# Nanobody variants against a cyclic nucleotide-binding domain protein

The target is a cyclic nucleotide-binding domain-containing protein from Pseudomonadota.

Target sequence: MKRPTLIACAALLPLLAACDTRQPPLDASITTRSTTMEPTVTYLHLLKHTPFFTSLTTAQLRWVIGHSHEWEARAGTAVAQCDDGATDRQDQAMWILLDGGWQIEAAGHAYPSDHASAGKWFSAAVTERSCRVVTTEHSYVMKIERADFDAMLAQGFAFGPHVDAGRRYYNELFTAAAELAK

Starting nanobody: EVQLVESGGGLVQPGGSLRLSCAASGFPSSSVRAIGWVRRAPGKGEELVAYIFLSSGKTWYADSVKGRFTISADISKNTAYLQMNSLRVEDTAVYYCARVVVRGDEADSEEYWGQGTLVTVSS

Folding the sequences together gives this model.
């Protein structure tokens, strides 16, 4: 039983302009009477007003939503850890503080940040020293896998100023922590 | 089954008041990040009107409604409210309740809408 319906692509290509007239009916996508997700109007707006994401377009924010995971974290939750120099750790994911507060615990000291400060993101890639990232209040945190974050940067997502400010902050933090440990 | 049911819409004269309610049911034990109200006026796209963070009680309002509308939530009744005062003709729209749920699995954050309630402000 073989009827290879060889669609003559050359004969159909000039007629594919009629296929472009099959744009979805406008009214079917506008008047939603369902609890089904799509639109994400509220969540997009929450992210748009999050300091890390304020420079992104709506299209870029949709891409972030599709390539990230968010968690609710109560105060005292360990979000991330850093190895003590015998690094078998490969997770260089970006953690972003969406709302609330956390602190870096290193060398017996705590360095607090909030969602508007230079320390509003973290990656274990910033140090080879032992550390913990622990929430100091009820918080919402987002994880973006390193590969996805690098893809966002390659697509021109405007994270550069936040990344640069945070790298300077962590360089100073871990330099100071190293001095205190002596 | 997850449901959001809006109520409290109707016809009101300019300067009047309405109180919208949004009852939620069928949601599993999951973290609710925010509850919002979105409106869709005839011939216009969606406009986020207000939202409330359930953990902190922090609120946000669009400039077009600030000072006139108040959002609140009763967690024990799984219900959110929008008190709308000093209503104007331009507030005429279908108002949808939106619930943002945060999951700690591989799924993205999810936003659920109800079926909407019509508010008509006219002389």
């Amino acid at each position: 039983m073989k009827r290879p319906t060889l669609i003559a692509c050359a004969a159909l290509l000039p007629l594919l302009a009629a296929c472009d007239t099959r744009q979805p009916p406008l009214d079917a996508s506008i008047t939603t009477r369902s609890t089904t997700m799509e639109p994400t109007v509220t969540y997009l707006h929450l992210l748009k007003h999050t300091p890390f994401f304020t420079s992104l377009t709506t299209a870029q924010l949709r891409w972030v939503i599709g390539h990230s995971h968010e968690w609710e974290a109560r105060a005292g939750t360990a979000v991330a850890q850093c190895d003590d120099g015998a690094t078998d750790r490969q997770d260089q994911a970006m953690w972003i503080l969406l709302d609330g507060g956390w602190q870096i615990e290193a060398a017996g000291h705590a360095y607090p940040s909030d969602h508007a400060s230079a320390g509003k993101w973290f990656s274990a890639a910033v140090t080879e020293r032992s550390c913990r990232v622990v929430t100091t209040e009820h918080s919402y945190v987002m994880k973006i896998e390193r590969a996805d974050f690098d893809a966002m940067l390659a697509q021109g997502f405007a994270f550069g100023p936040h990344v640069d400010a945070g790298r300077r902050y962590y360089n100073e933090l871990f330099t100071a922590a190293a001095e205190l440990a002596k | 089954e997850v449901q959001l049911v809006e109520s409290g819409g109707g016809l009101v004269q300019p300067g009047g008041s309405l109180r919208l309610s949004c009852a939620a049911s069928g949601f599993p034990s999951s973290s609710v990040r925010a509850i919002g109200w979105v409106r869709r006026a005839p011939g216009k796209g969606e406009e986020l009107v207000a939202y409330i963070f359930l953990s902190s009680g922090k609120t946000w309002y669009a400039d077009s409604v600030k000072g006139r509308f108040t959002i609140s939530a009763d967690i024990s009744k799984n219900t959110a409210y929008l008190q709308m005062n000093s209503l104007r003709v331009e507030d005429t729209a279908v108002y949808y309740c939106a619930r943002v749920v945060v999951r700690g699995d591989e799924a993205d954050s999810e936003e659920y809408w109800g079926q909407g309630t019509l508010v008509t402000v006219s002389s």

Every structure and every effect on binding described here is a computed prediction, not a measurement.

## Position 33 in CDR1

Q: What does R33→Q do in the binder's CDR1?

A: Predicted affinity falls relative to the starting design. The arginine forms a salt bridge with target E70 and rests against target Y140. Glutamine is shorter and uncharged, so it cannot keep that bridge, and the variant has no reliably modelled position on the target.

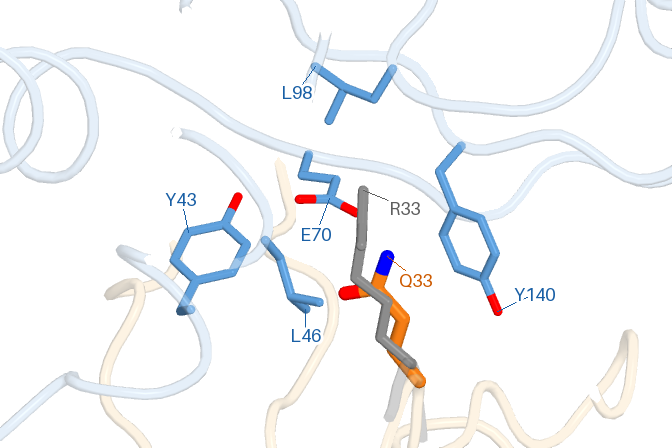
R33→Q laid onto the earlier pose, with the old side chain gray, the new one orange, and target residues including E70 and Y140 blue. The close-ups each come from a single predicted structure, whose polar contacts are dashed; only those that persist from model to model count as bonds in the text.

Q: How does R33→H compare with the starting design?

A: It lowers predicted affinity. Histidine offers a ring but is mostly neutral, making it a doubtful partner for target E70. The complex is too uncertain to show what the ring touches.

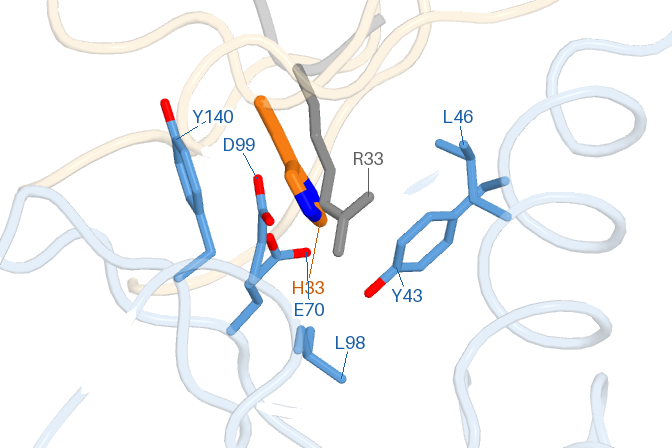
R33→H with target Y43, L46, E70 and Y140.

Q: What about a small hydrophobic residue, R33→V?

A: Predicted affinity drops again, so arginine stays for now. Valine gives up the charge that pairs with target E70 and may be too short to compensate by packing, though there is no dependable pose to check.

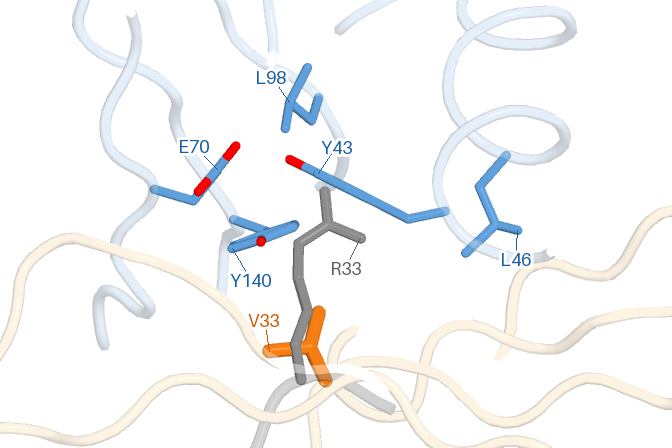
R33→V with target Y43, L46, E70 and Y140.

## Along CDR3

Q: What follows from E111→I in the binder's CDR3?

A: Predicted affinity falls, and the edit is set aside. The glutamate lies against target T40, V41 and T42, hydrogen-bonding to the T42 side chain and the backbone of V41, T42 and Y43. These residues begin a helix, where exposed backbone amides suit a carboxylate. Isoleucine's side chain cannot accept such bonds, which may be why the variant cannot be placed with confidence.

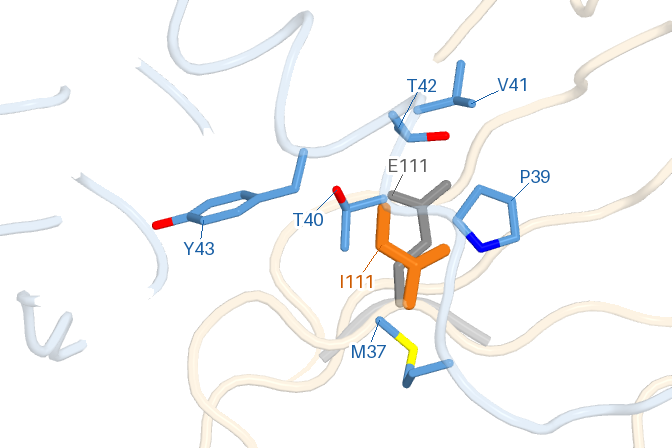
E111→I laid onto the earlier pose, beside target T40, V41, T42 and Y43.

Q: And the neighbouring edit, Y112→R?

A: This variant has lower predicted affinity, so the starting design stands. The tyrosine has no consistent contact with the target at this stage, and the arginine variant's placement is uncertain. The contacts do not explain the loss.

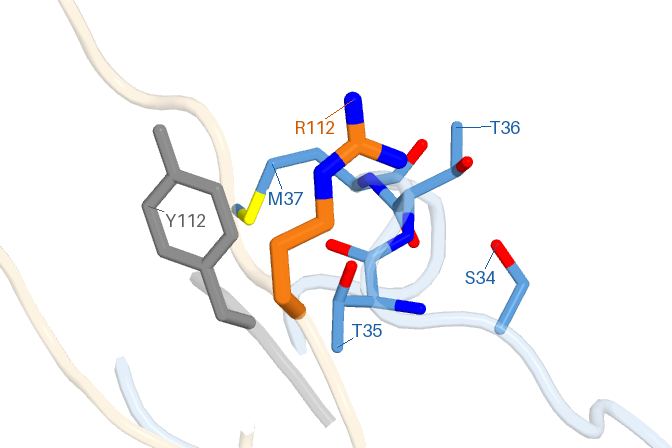
Y112→R laid onto the earlier pose, beside target T35, T36 and M37.

Q: What happens when A107→G removes a methyl group from CDR3?

A: Predicted affinity rises, making this the best design so far. Alanine only grazes target H69, whereas the glycine backbone hydrogen-bonds to H69 and to the backbone of target E70. The binder shifts, and its R33 gains contact with target L98. Glycine's small size and flexibility probably let the loop settle against this target strand.

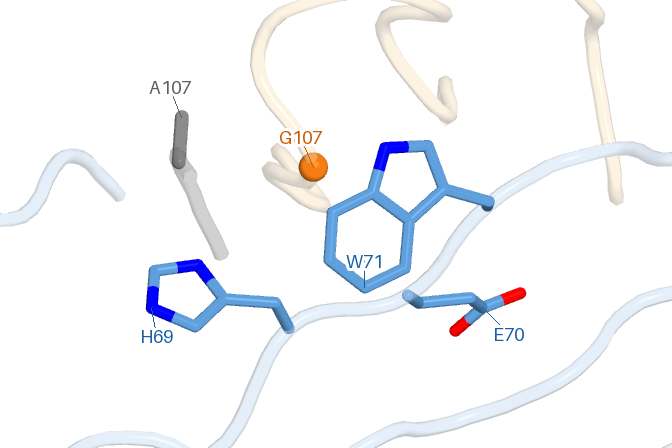
A107→G with target H69, E70 and W71, the old binder laid onto the new pose.

Q: With G107 carried forward, how does S109→L fare in the same loop?

A: Predicted affinity is about level, and serine stays. Leucine keeps the packing against target Y43 but gives up serine's hydrogen bonds to target Y43 and E70. As the pose moves, binder S55 meets target Y140, while binder R33, E46 and V100 lose touch with target L98, V41 and Y43, respectively. The gains and losses may offset each other.

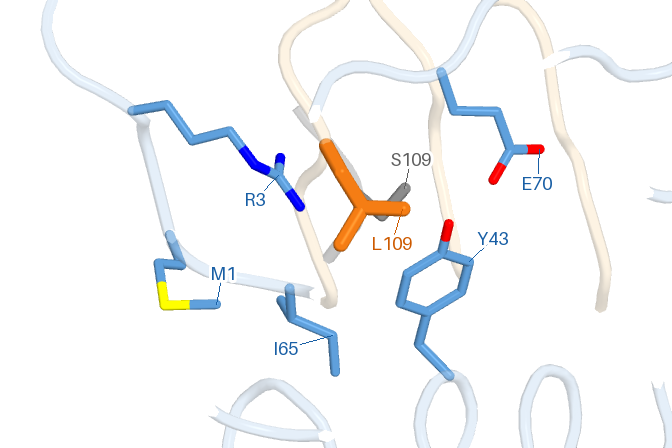
S109→L with target Y43, I65 and E70.

Q: What does a large aromatic residue do next door, in E110→W?

A: It leaves predicted affinity much the same and is not kept. The glutamate has no lasting partner on the target, and tryptophan merely brushes target T35 and T36. The pose shifts and binder E46 leaves target V41. The ring seems to find nowhere to bury itself.

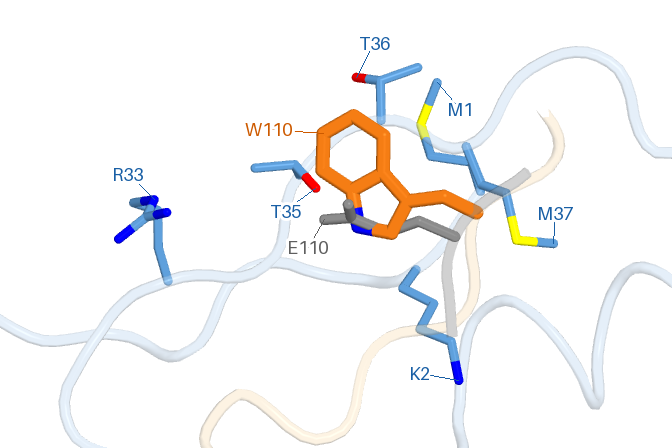
E110→W with target T35, T36 and M37.

## Across CDR1 and CDR3

Q: How does the binder respond to S31→I in CDR1?

A: There is little change in predicted affinity, so serine remains. It touches target E72 and hydrogen-bonds to target E72 and Y140, while isoleucine, in a shifted pose, finds no regular contact. Those bonds appear dispensable.

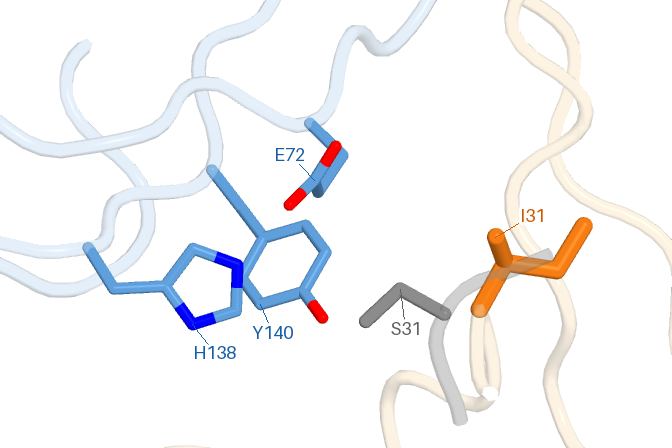
S31→I with target E72, H138 and Y140.

Q: What comes of D108→L in CDR3?

A: Predicted affinity rises, and L108 joins G107 in the best design so far. The pose moves, but both residues only skim target H69 and E70, so the contacts offer no clear explanation. Removing a negative charge near the acidic E70 is one possibility.

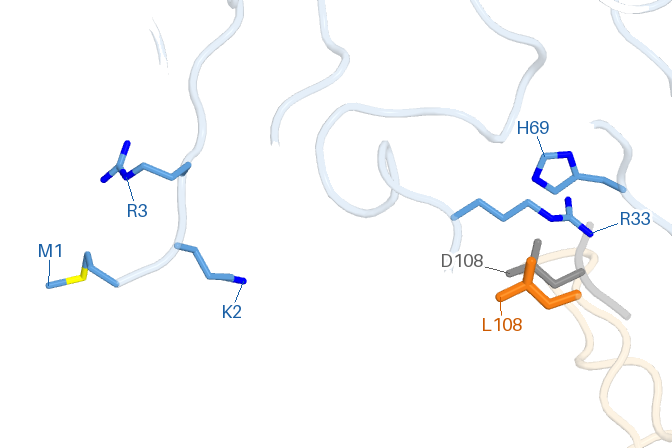
Binder edit D108→L with target R3, R33 and H69.

Q: On this background, what does R33→F do in CDR1?

A: Predicted affinity falls sharply, and the edit is dropped. Phenylalanine keeps arginine's contacts with target L46 and Y140 and adds target Y43 and L98, but loses the salt bridge to target E70. In the altered pose, binder F53 reaches target D99 and binder W60 reaches target H49, while binder S31 parts from target E72 and Y140. The rigid ring may fit awkwardly despite touching more of the target.

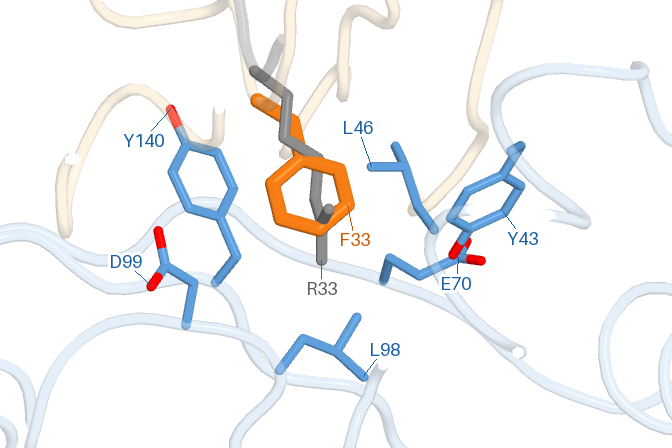
R33→F with target Y43, L46, E70, L98 and Y140.

Q: What if CDR3 gains a long polar side chain through G107→Q?

A: A large fall in predicted affinity follows, so glycine stays. Glutamine retains the backbone bond to target E70 and adds contacts with target P25, H69 and W71. However, the binder shifts, losing hydrogen bonds from its G104 backbone to target W71 and from its S31 to target Y140. Since glycine also outranks alanine, a side chain here probably disturbs how the loop sits.

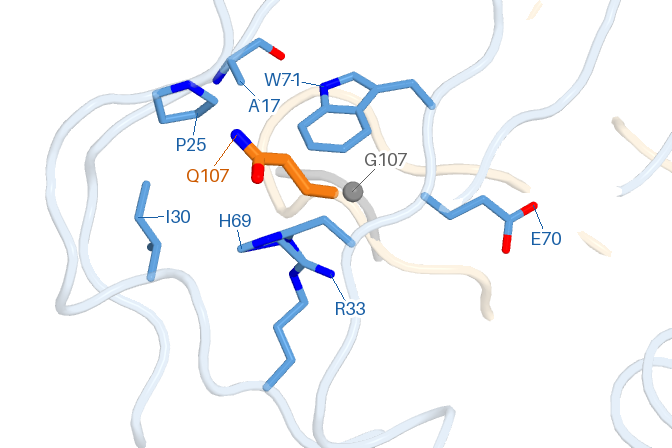
G107→Q with target P25, H69, E70 and W71, the old binder laid onto the new pose.

Q: What is the effect of V100→T, near the start of CDR3?

A: Predicted affinity drops steeply, and valine is retained. It nestles against T42, Y43 and L46 on the target helix. Threonine has a similar shape but swaps a methyl for a hydroxyl, which is probably costly to bury there. No trustworthy pose emerges for the variant.

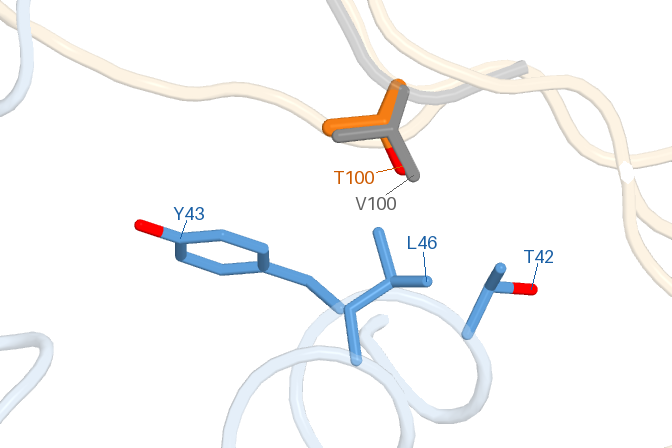
V100→T laid onto the earlier pose, beside target T42, Y43 and L46.

## CDR1 and CDR2

Q: How does R33→L fare in CDR1?

A: Predicted affinity rises sharply, giving a new best design so far. Leucine gives up the salt bridge to target E70 and sits among target Y43, L46 and Y140. As the pose shifts, the binder's V32 backbone hydrogen-bonds to target Y140, its F53 touches target D99, and its S55 hydrogen-bonds to D99. Binder S31 releases target E72 and Y140.

Leucine may suit this hydrophobic patch because it is longer than valine, more adaptable than phenylalanine, and less polar than glutamine or histidine. The comparison is imperfect, since valine, glutamine and histidine are tried only without G107 and L108.

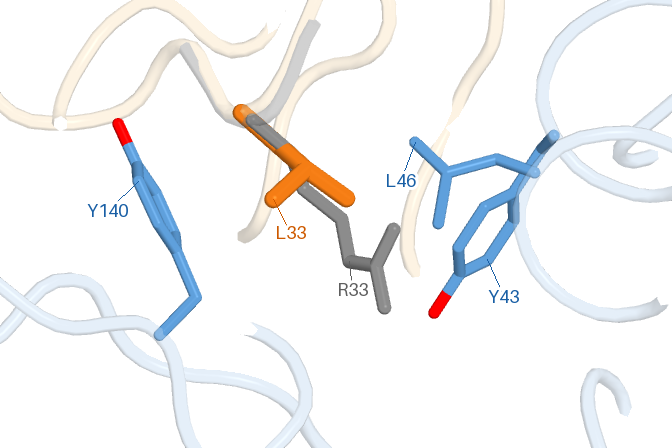
R33→L with target Y43, L46 and Y140, the old binder laid onto the new pose.

Q: With L33 in place, what does F53→L do in CDR2?

A: It raises predicted affinity and is kept. Leucine touches target L46 and D99 just as phenylalanine does, but the pose changes. The backbones of binder S55 and S56 now hydrogen-bond to target D99, and the S55 side chain switches from D99 to the backbone of target H138. Binder K58 loses its salt bridge to D99. The smaller residue may let the loop's backbone approach more closely.

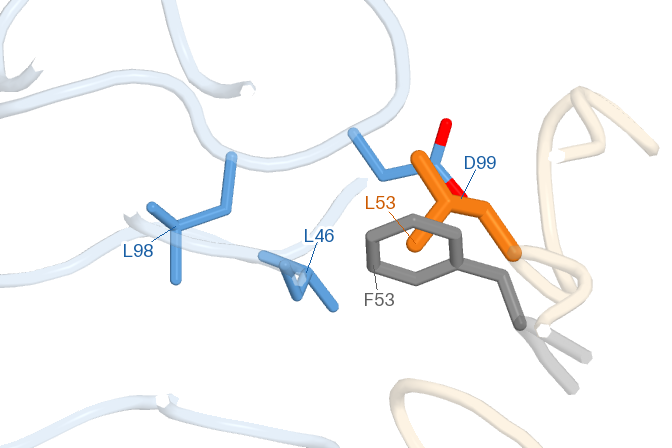
F53→L with target L46, L98 and D99.

## The whole interface

The best design overall carries R33→L, F53→L, A107→G and D108→L. Its predicted affinity is far above that of the start, and its interface is modelled with confidence.

Final nanobody: EVQLVESGGGLVQPGGSLRLSCAASGFPSSSVLAIGWVRRAPGKGEELVAYILLSSGKTWYADSVKGRFTISADISKNTAYLQMNSLRVEDTAVYYCARVVVRGDEGLSEEYWGQGTLVTVSS

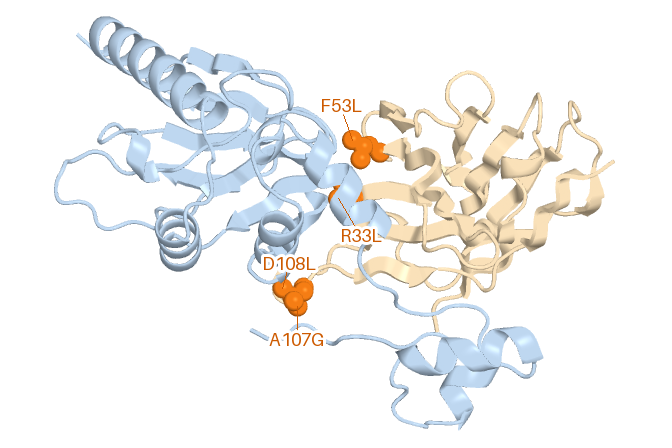
The final complex, with the target pale blue, the binder pale orange, and side chains that differ from the start as orange spheres.

The predictions favor aliphatic side chains around target Y43 and L46: leucine at binder positions 33 and 53, and valine at 100. Around them, they favor binder E111 at the start of the target helix, a glycine at binder position 107 beside target H69, and CDR2 backbone bonds to target D99. Leucine is preferred to aspartate at binder position 108, where it touches target G66 in the final complex. The edits tried at binder positions 31, 109 and 110 make little difference.

The same predictions argue against giving the binder phenylalanine, valine, glutamine or histidine at 33, a hydroxyl at 100, a side chain at 107, isoleucine at 111 or arginine at 112. They appear to reward fit over bulk, and they tolerate a lost salt bridge when suitable packing and backbone hydrogen bonds take its place.